# Binding a helical face of Haemonchus transmembrane protein 208

This site on transmembrane protein 208 from Haemonchus posed a problem of mixed chemistry. Leucines, valines and a tryptophan lay among serine, threonine, glutamine, histidine and charged side chains, so a binder had to cover nonpolar surface without stripping polar groups of their hydrogen bonds. All structures and binding outcomes here came from computation, and none was measured.

Target sequence: MSAPDPKKESAPDPKKEKTPESTTKSKSEKPGKPQESIVTVILTAIQNIWTKIANFFYTLFMVIKFIVTKPDVAWDLITTSFHLIKVAKEAGLWSWSQLWDMFYMQTIAPMVRAQQVEDAVKAQ

Starting minibinder, 94 residues: DDDDKKEILSEYIEAIEELASKFRKLKKKVKPDSSKSILVDAFFDNLENYREILKAIINSKNFSKLSKKAEKKIKKNIRLFFRFLEEKFEKLEK

Folding the sequences together gives this model.
Amino acid sequence: MSAPDPKKESAPDPKKEKTPESTTKSKSEKPGKPQESIVTVILTAIQNIWTKIANFFYTLFMVIKFIVTKPDVAWDLITTSFHLIKVAKEAGLWSWSQLWDMFYMQTIAPMVRAQQVEDAVKAQ
Amino acid sequence: DDDDKKEILSEYIEAIEELASKFRKLKKKVKPDSSKSILVDAFFDNLENYREILKAIINSKNFSKLSKKAEKKIKKNIRLFFRFLEEKFEKLEK
Repeated sequence: MSAPDPKKESAPDPKKEKTPESTTKSKSEKPGKPQESIVTVILTAIQNIWTKIANFFYTLFMVIKFIVTKPDVAWDLITTSFHLIKVAKEAGLWSWSQLWDMFYMQTIAPMVRAQQVEDAVKAQ
Repeated sequence: DDDDKKEILSEYIEAIEELASKFRKLKKKVKPDSSKSILVDAFFDNLENYREILKAIINSKNFSKLSKKAEKKIKKNIRLFFRFLEEKFEKLEK
């Protein structure tokens, strides 16, 4: 007489989870506002403002450099993006902020990226 | 009426897909990770965004509420977009 062996049930395997960090939790470990925390918040805000200012001028410089060196390509990018934005505006489905984001991503970002690549090749 | 508007916009979407195919072929001729490759990608992304905008317009609940003036402006800008981009494709193809 042999008892039937139970087949392996599938044990729950621990998944290999790769949890992308939603960063809301690590800042909460120290709630409250000690004096150093307040100073840190202010200094972080100032640094963020300076970073935004620096990024703006860097972007402006790269766009100007692209336009001066390749004015016909710059015109074509701006014009085609403008016609797209006009269609989106006439449809009335997007806010002005969304229209600006569309324009930025379709003209300014590629100009900056292309100029960065060209500068990197020249610096070799 | 809504069906007529959808058909016209769908014809424009098909034309955009055809031009996008030409740009995709052009990208294969361009050196990878070059300045020109980035610009070809930008024009291709413009085409894809235009297609998504037209699809969003067709599928919106406000589609039937488009005024005839807005419809006329949309058609005009689509024609200008195509003319400019076809001319640019010919210049980049060299």

The binder met the target mainly through its helices 2 and 4. Each mutant was built on, and compared with, the working design, meaning the best one up to that point. Target residues are identified as such; all others belong to the binder.

## The central polar contacts and their neighbours

The first mutant combined Asn46Ser, Ile53Val and Lys88Asn. On helix 2, Asn46 had hydrogen-bonded to target Ser81 and touched target Gln106, while Ile53 lay against target Leu84, Ala88 and Trp94. On helix 4, Lys88 had formed a salt bridge with target Asp76. With these substitutions, predicted binding came out weaker. The binder settled differently, with Val53 at target Met102 and Asn88 at target Ala114, perhaps because the lost polar links had held it in register.

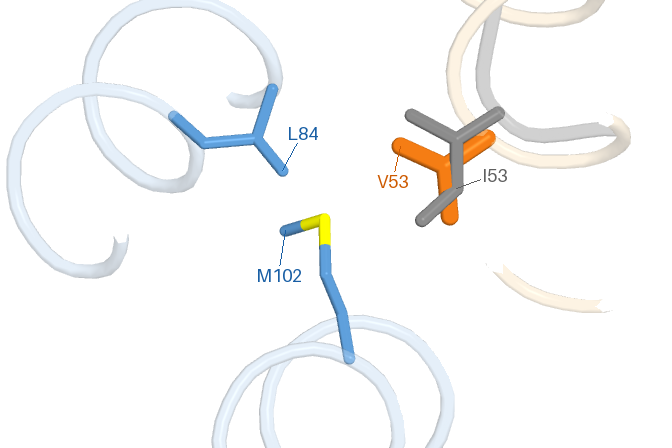
Ile53Val with target Leu84 and Met102, the old binder laid onto the new pose, showing the old side chain in gray, the new in orange and target residues in blue. Only one of the repeated predictions is pictured each time, with dashes for its possible hydrogen bonds; the text counts only contacts that most of the models share.

Asn77Phe replaced a helix 4 amide that had hydrogen-bonded to target His83 and rested against target Lys86 and Val87. The computed binding call was a large loss. No reliable complex emerged, plausibly because phenylalanine added bulk and could not supply that bond.

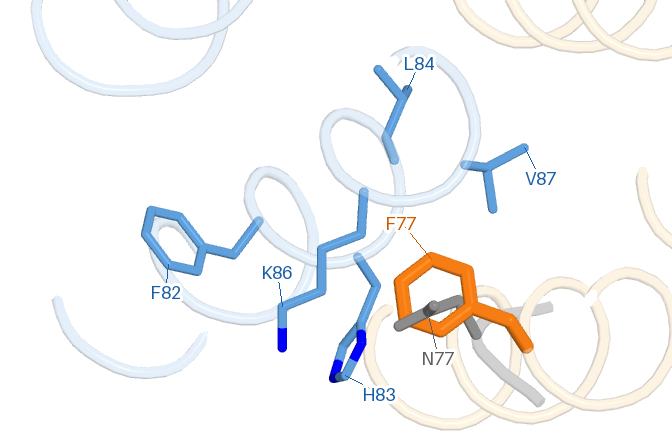
Asn77Phe laid onto the earlier design's pose, with target His83, Lys86 and Val87.

Asn77Asp kept the shape of that partner of target His83 but added a negative charge. In silico, affinity declined sharply, and the binder again had no dependable placement. Size alone therefore seemed insufficient: aspartate lacks the amide's hydrogen-bond donor and is costlier to bury.

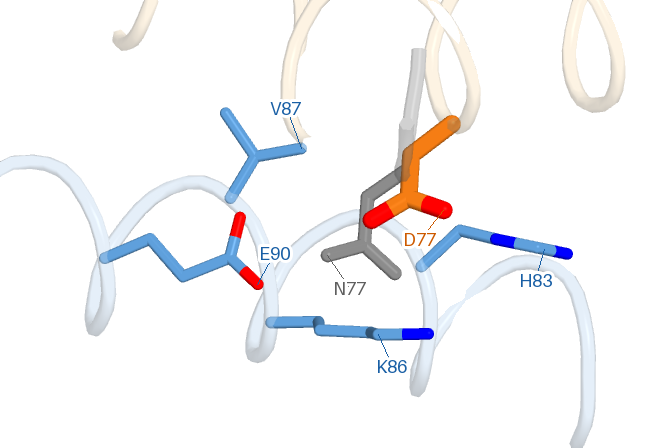
Asn77Asp with target His83, Lys86, Val87 and Glu90.

Asn46Leu, Ile53Met and Lys73Arg altered residues that had met target Ser81, Trp94 and Glu90, respectively. The mutant behaved as a severely compromised binder in the prediction. Its position was uncertain; leucine's inability to hydrogen-bond was one possible cause, inseparable from the other changes.

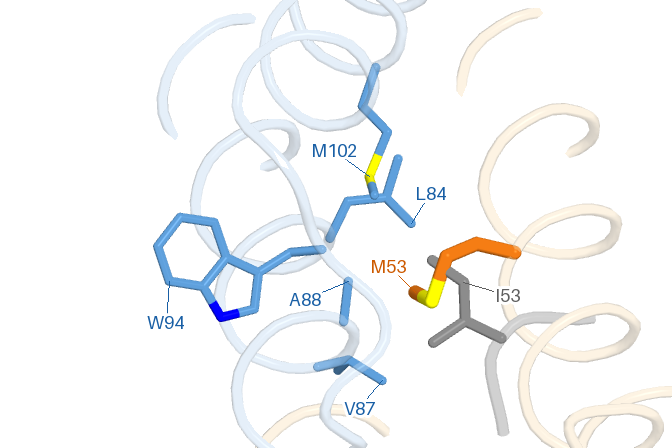
Ile53Met with target Leu84, Ala88 and Trp94.

Asn49Tyr enlarged a helix 2 residue lying against target Gln106. In the modelled complex, this was an affinity-reducing change. Tyrosine kept that contact and reached target Leu84, but Ile53 and Ala56 lost target Trp94, and Leu80 lost target His83. Accommodating the ring apparently cost packing elsewhere.

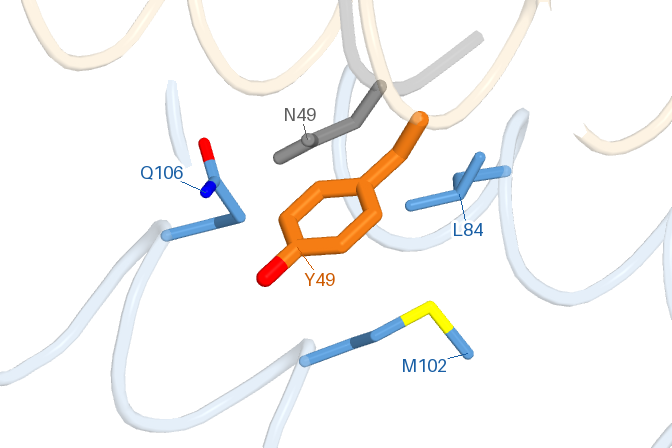
Asn49Tyr with target Leu84, Met102 and Gln106.

Asn46Glu, Ala56Met and Ile78Leu came together. Asn46 had bonded to target Ser81, Ala56 had touched target Trp94, and Ile78 had only grazed target Val87. Computed binding came out far weaker. Glu46 lay against target Thr80 without the hydrogen bond, Met56 and Leu78 made no lasting contact, and Ile53 left target Ala88 and Trp94. A carboxylate within the interface may have contributed to this loosening.

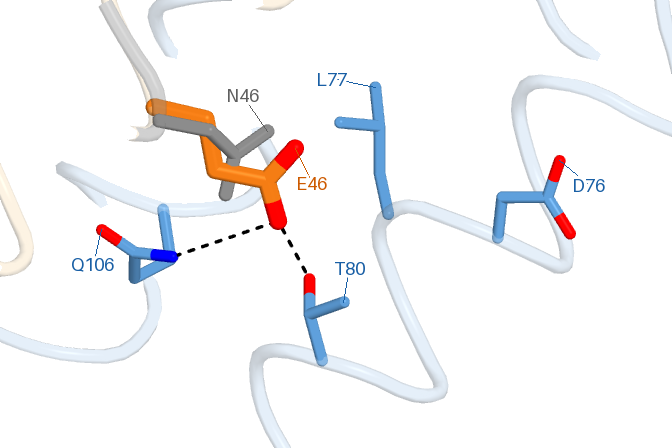
Asn46Glu with target Thr80 and Gln106, the old binder laid onto the new pose.

## Helix 4 and the flanks of the interface

Ile74Phe put a ring where isoleucine had leaned on target Glu90. The predicted binding call was a loss. Phe74 contacted target Val87 instead, suggesting that the ring did not fit the space isoleucine had used.

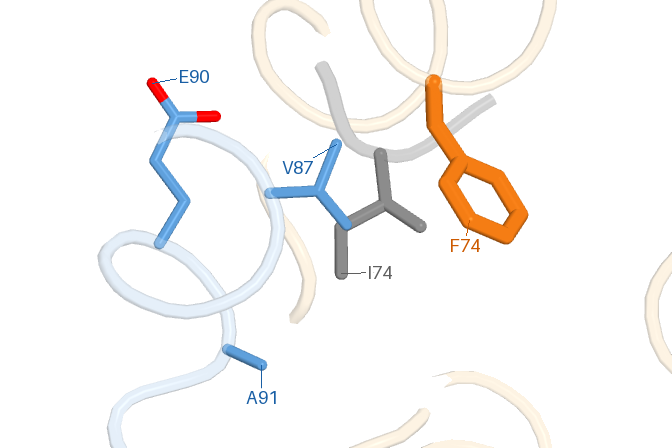
Ile74Phe with target Val87, Glu90 and Ala91.

Asn62His changed a helix 3 residue that had brushed target Leu93. In silico, affinity was on par with the working design, and the substitution was not kept. Histidine made the same marginal contact, probably too slight to matter.

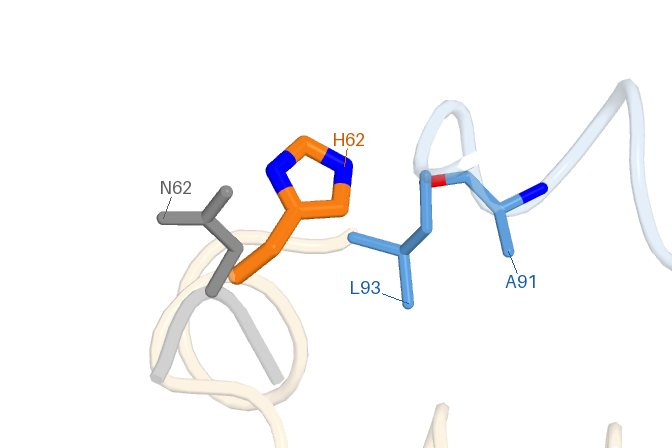
Asn62His with target Ala91 and Leu93.

Phe43Val, Asn46Met and Leu80Ser followed. Phe43 had covered target Asp76 and Leu77, Asn46 had bonded to target Ser81, and Leu80 had lain against target His83. The mutant was modelled as a much poorer binder. No convincing arrangement was found, possibly because aromatic packing and a hydrogen bond were removed together.

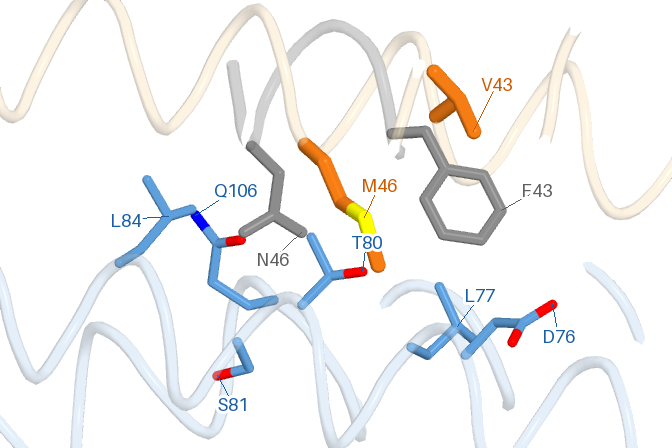
Asn46Met and Phe43Val with target Asp76, Leu77, Ser81 and Gln106.

Ile53Val, Lys73Tyr and Lys88Phe shortened a neighbour of target Trp94 and replaced the lysines beside target Glu90 and Asp76. The combination was predicted to reduce affinity greatly. The binding geometry was unresolved, although removing positive charges near acidic target residues offered a plausible explanation.

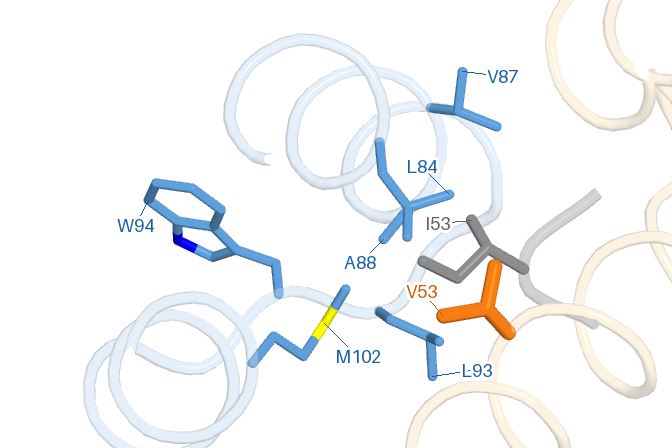
Ile53Val with target Leu84, Ala88 and Trp94.

Ile38Met, Ile57Thr and Lys91Arg changed both ends of the interface. Ile38 had touched target Arg113, Ala114 and Val117, Ile57 had touched target Ala91 and Trp94, and Lys91 had paired with target Asp72. Predicted binding came out weaker. Met38 lost target Arg113, Thr57 lost target Trp94, and Arg91 formed its salt bridge with target Asp76 instead. Thinner packing at the ends of helix 2 may have been responsible.

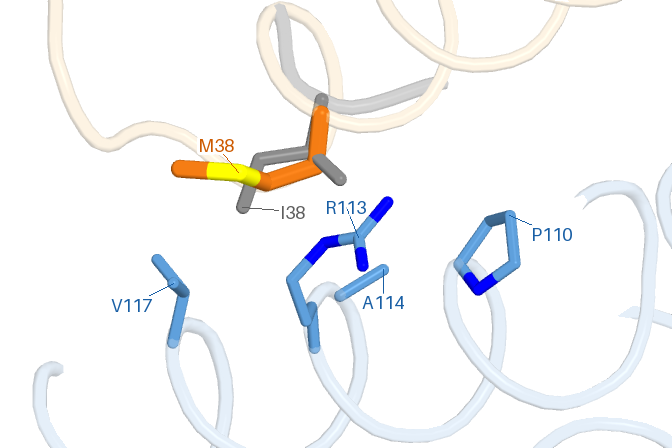
Ile38Met with target Arg113, Ala114 and Val117.

Ser34Val, Ser35Ile and Ile38Asp reworked the start of helix 2, where both serines had skimmed target Val117 and Ile38 had sat against it. The computed call was a large loss. The binder could not be placed reliably. Even with target Arg113 nearby, aspartate probably suited the nonpolar target Ala114 and Val117 poorly, though its effect was not isolated.

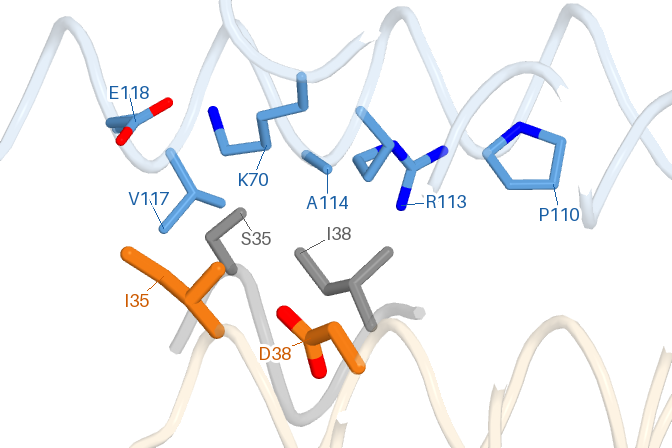
Ser35Ile and Ile38Asp laid onto the earlier design's pose, with target Arg113, Ala114, Val117 and Glu118.

## The nonpolar patch from target Leu84 to Trp94

Ile53Val, Ile57Phe and Leu85Val resized hydrophobic side chains. Both isoleucines had bordered target Trp94, and Leu85 had touched target Thr80. In silico, affinity improved, and this mutant became the working design. Val53 retained target Leu84, Ala88 and Trp94, Phe57 rested on target Ala91, and Val85 lost steady contact. Asn62 gained a hydrogen bond to the backbone of target Ala91, while Lys91 lost its salt bridge. A better fit around target Ala91 may have outweighed the losses, but no single substitution could be credited.

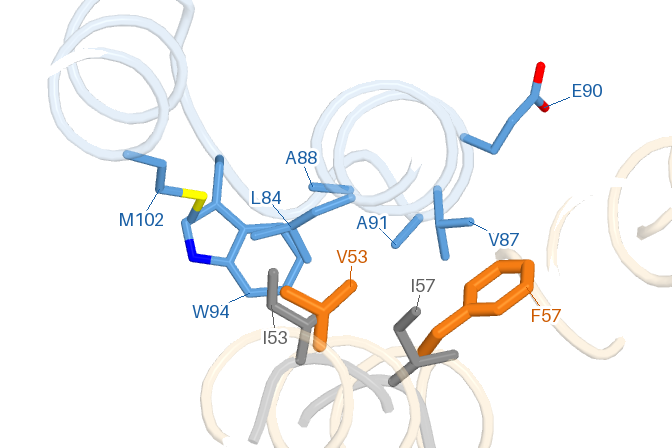
Ile53Val and Ile57Phe with target Leu84, Ala88, Ala91 and Trp94.

Val53Tyr, Asn62Arg and Asn77His replaced the valine in that patch and the asparagines bonded to target Ala91 and His83. The mutant behaved as a badly compromised binder in the prediction. Arg62 bonded to the backbone of target Ala91 and Gly92, but Tyr53 traded target Ala88 and Trp94 for target Met102. His77 touched target Lys86 without bonding to target His83. Crowding at position 53 and the missing amide at 77 were both plausible causes.

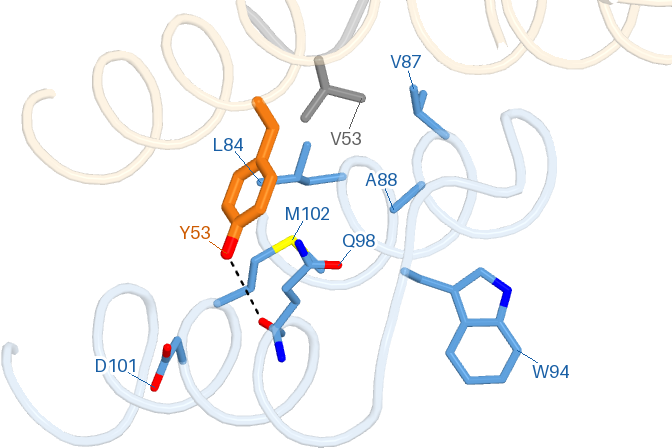
Val53Tyr with target Leu84, Ala88, Trp94 and Met102.

Tyr50Asp removed a helix 2 ring that had covered target His83 and Leu84. This was computed to be a strongly affinity-reducing change. No trustworthy complex resulted, probably because a short, charged side chain could not replace broad packing over a partly nonpolar surface.

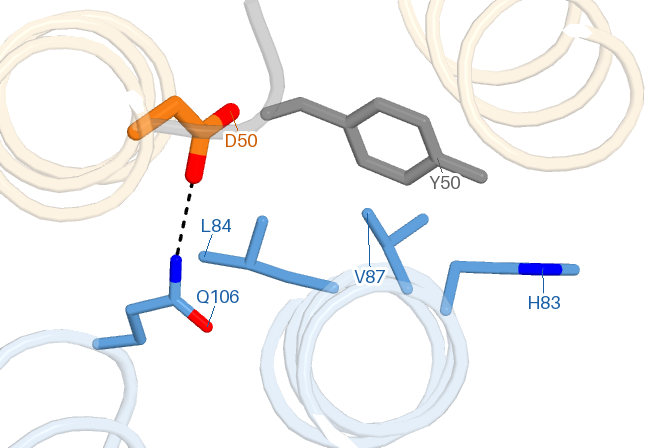
Tyr50Asp with target His83, Leu84 and Val87.

## The surface around target Thr80 and His83

Leu80Asp placed a charge where leucine had rested on target His83. Predicted binding came out stronger, and the substitution joined the working design. Asp80 only grazed that histidine and Val53 lost target Leu84, but Ser35 gained a hydrogen bond to target Glu118 and Asn46 regained one to target Ser81. The local contacts did not explain the gain; a small shift of the whole binder might have.

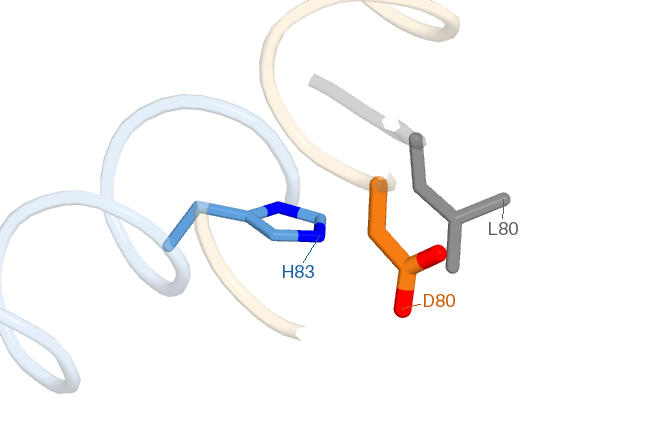
Leu80Asp with target His83.

Phe43Tyr, Asn46Gln and Leu54Lys all fell on helix 2. Phe43 had contacted target Asp76, Leu77 and Thr80, Asn46 had bonded to target Ser81 and Gln106, and Leu54 had scarcely reached target Val87. The predicted call was a large loss. With no secure pose, the cause stayed open, though even an added hydroxyl or methylene might have disturbed a close fit.

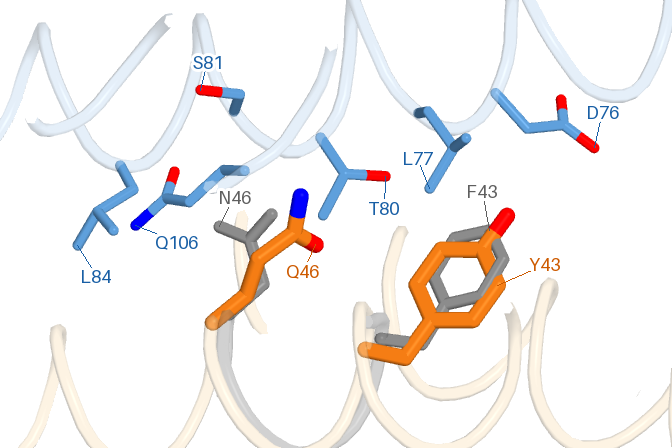
Asn46Gln and Phe43Tyr with target Asp76, Thr80, Ser81 and Gln106.

Ala56Arg, Phe81Tyr and Phe84Leu came next. Ala56 had touched target Trp94, Phe81 had covered target Thr80 and His83, and Phe84 had met target Asp76, Thr79 and Thr80. In silico, affinity improved, and all three were carried forward. Arg56 and Tyr81 kept their predecessors' partners, the binder's new Leu84 made only glancing contact, and Asn46 added a hydrogen bond to target Gln106. Arginine can lie favorably against a tryptophan ring, and tyrosine may have suited its polar neighbours, but neither was tested alone.

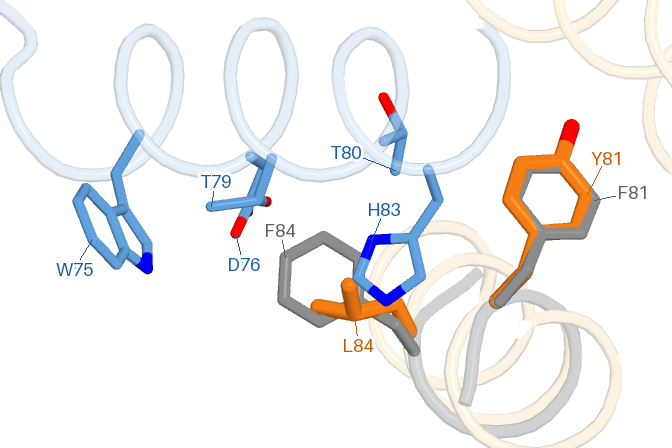
Phe84Leu and Phe81Tyr with target Asp76, Thr79, Thr80 and His83.

## The edge at target Val117

Glu18Ala, Ile38Val and Lys61Asp included only one residue in steady contact: Ile38, which had spanned target Pro110, Arg113, Ala114 and Val117. The mutant was modelled as about equivalent to the working design and was not adopted. Val38 kept only target Arg113 and Ala114, and Ser35 lost target Glu118. A new contact between Val85 and target Thr80 may have compensated.

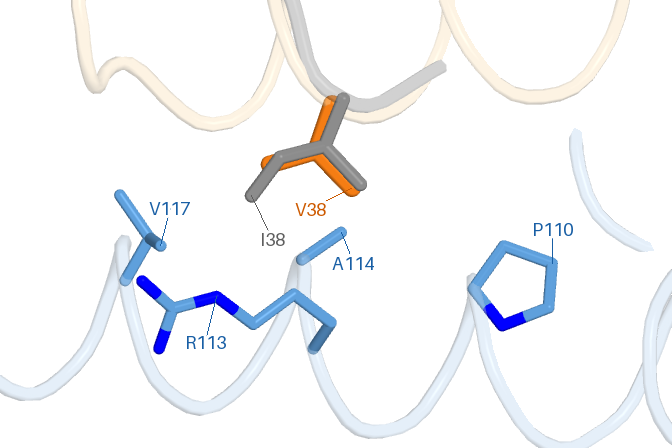
Ile38Val with target Pro110, Arg113, Ala114 and Val117.

## The interface as a whole

The best design carried Ile53Val, Ala56Arg, Ile57Phe, Leu80Asp, Phe81Tyr, Phe84Leu and Leu85Val. It was predicted to bind far better than the starting design, with a confidently modelled interface.

Final sequence: DDDDKKEILSEYIEAIEELASKFRKLKKKVKPDSSKSILVDAFFDNLENYREVLKRFINSKNFSKLSKKAEKKIKKNIRDYFRLVEEKFEKLEK

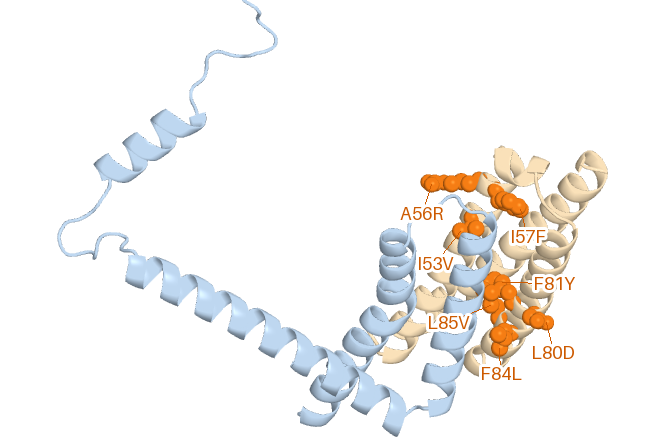
The whole final complex, with the target in pale blue, the binder in pale orange and side chains that differ from the start as orange spheres.

The predictions favored small, neutral amides at the polar centre, with hydrophobic packing around them. Single substitutions gave the clearest evidence: asparagine at 77 was preferred to phenylalanine or aspartate against target His83, and tyrosine at 50 to aspartate over target Leu84. Asn46, bonded to target Ser81 and Gln106, also appeared important, since every mutant replacing it fared worse, although each carried other changes.

Less directly, the predictions favored a branched nonpolar residue at 38 against target Ala114, phenylalanine at 43 against target Leu77, and lysine at 88 beside target Asp76. Valine at 53 and phenylalanine at 57 suited the nonpolar patch as part of a combined change, as did arginine at 56. Near target His83, polarity was welcome as aspartate at 80 and, with accompanying substitutions, tyrosine at 81. The changes to avoid, by these predictions, were replacing either central asparagine, putting an acid against nonpolar surface at 50 or probably 38, and introducing bulky rings at 49, 74 or probably 53.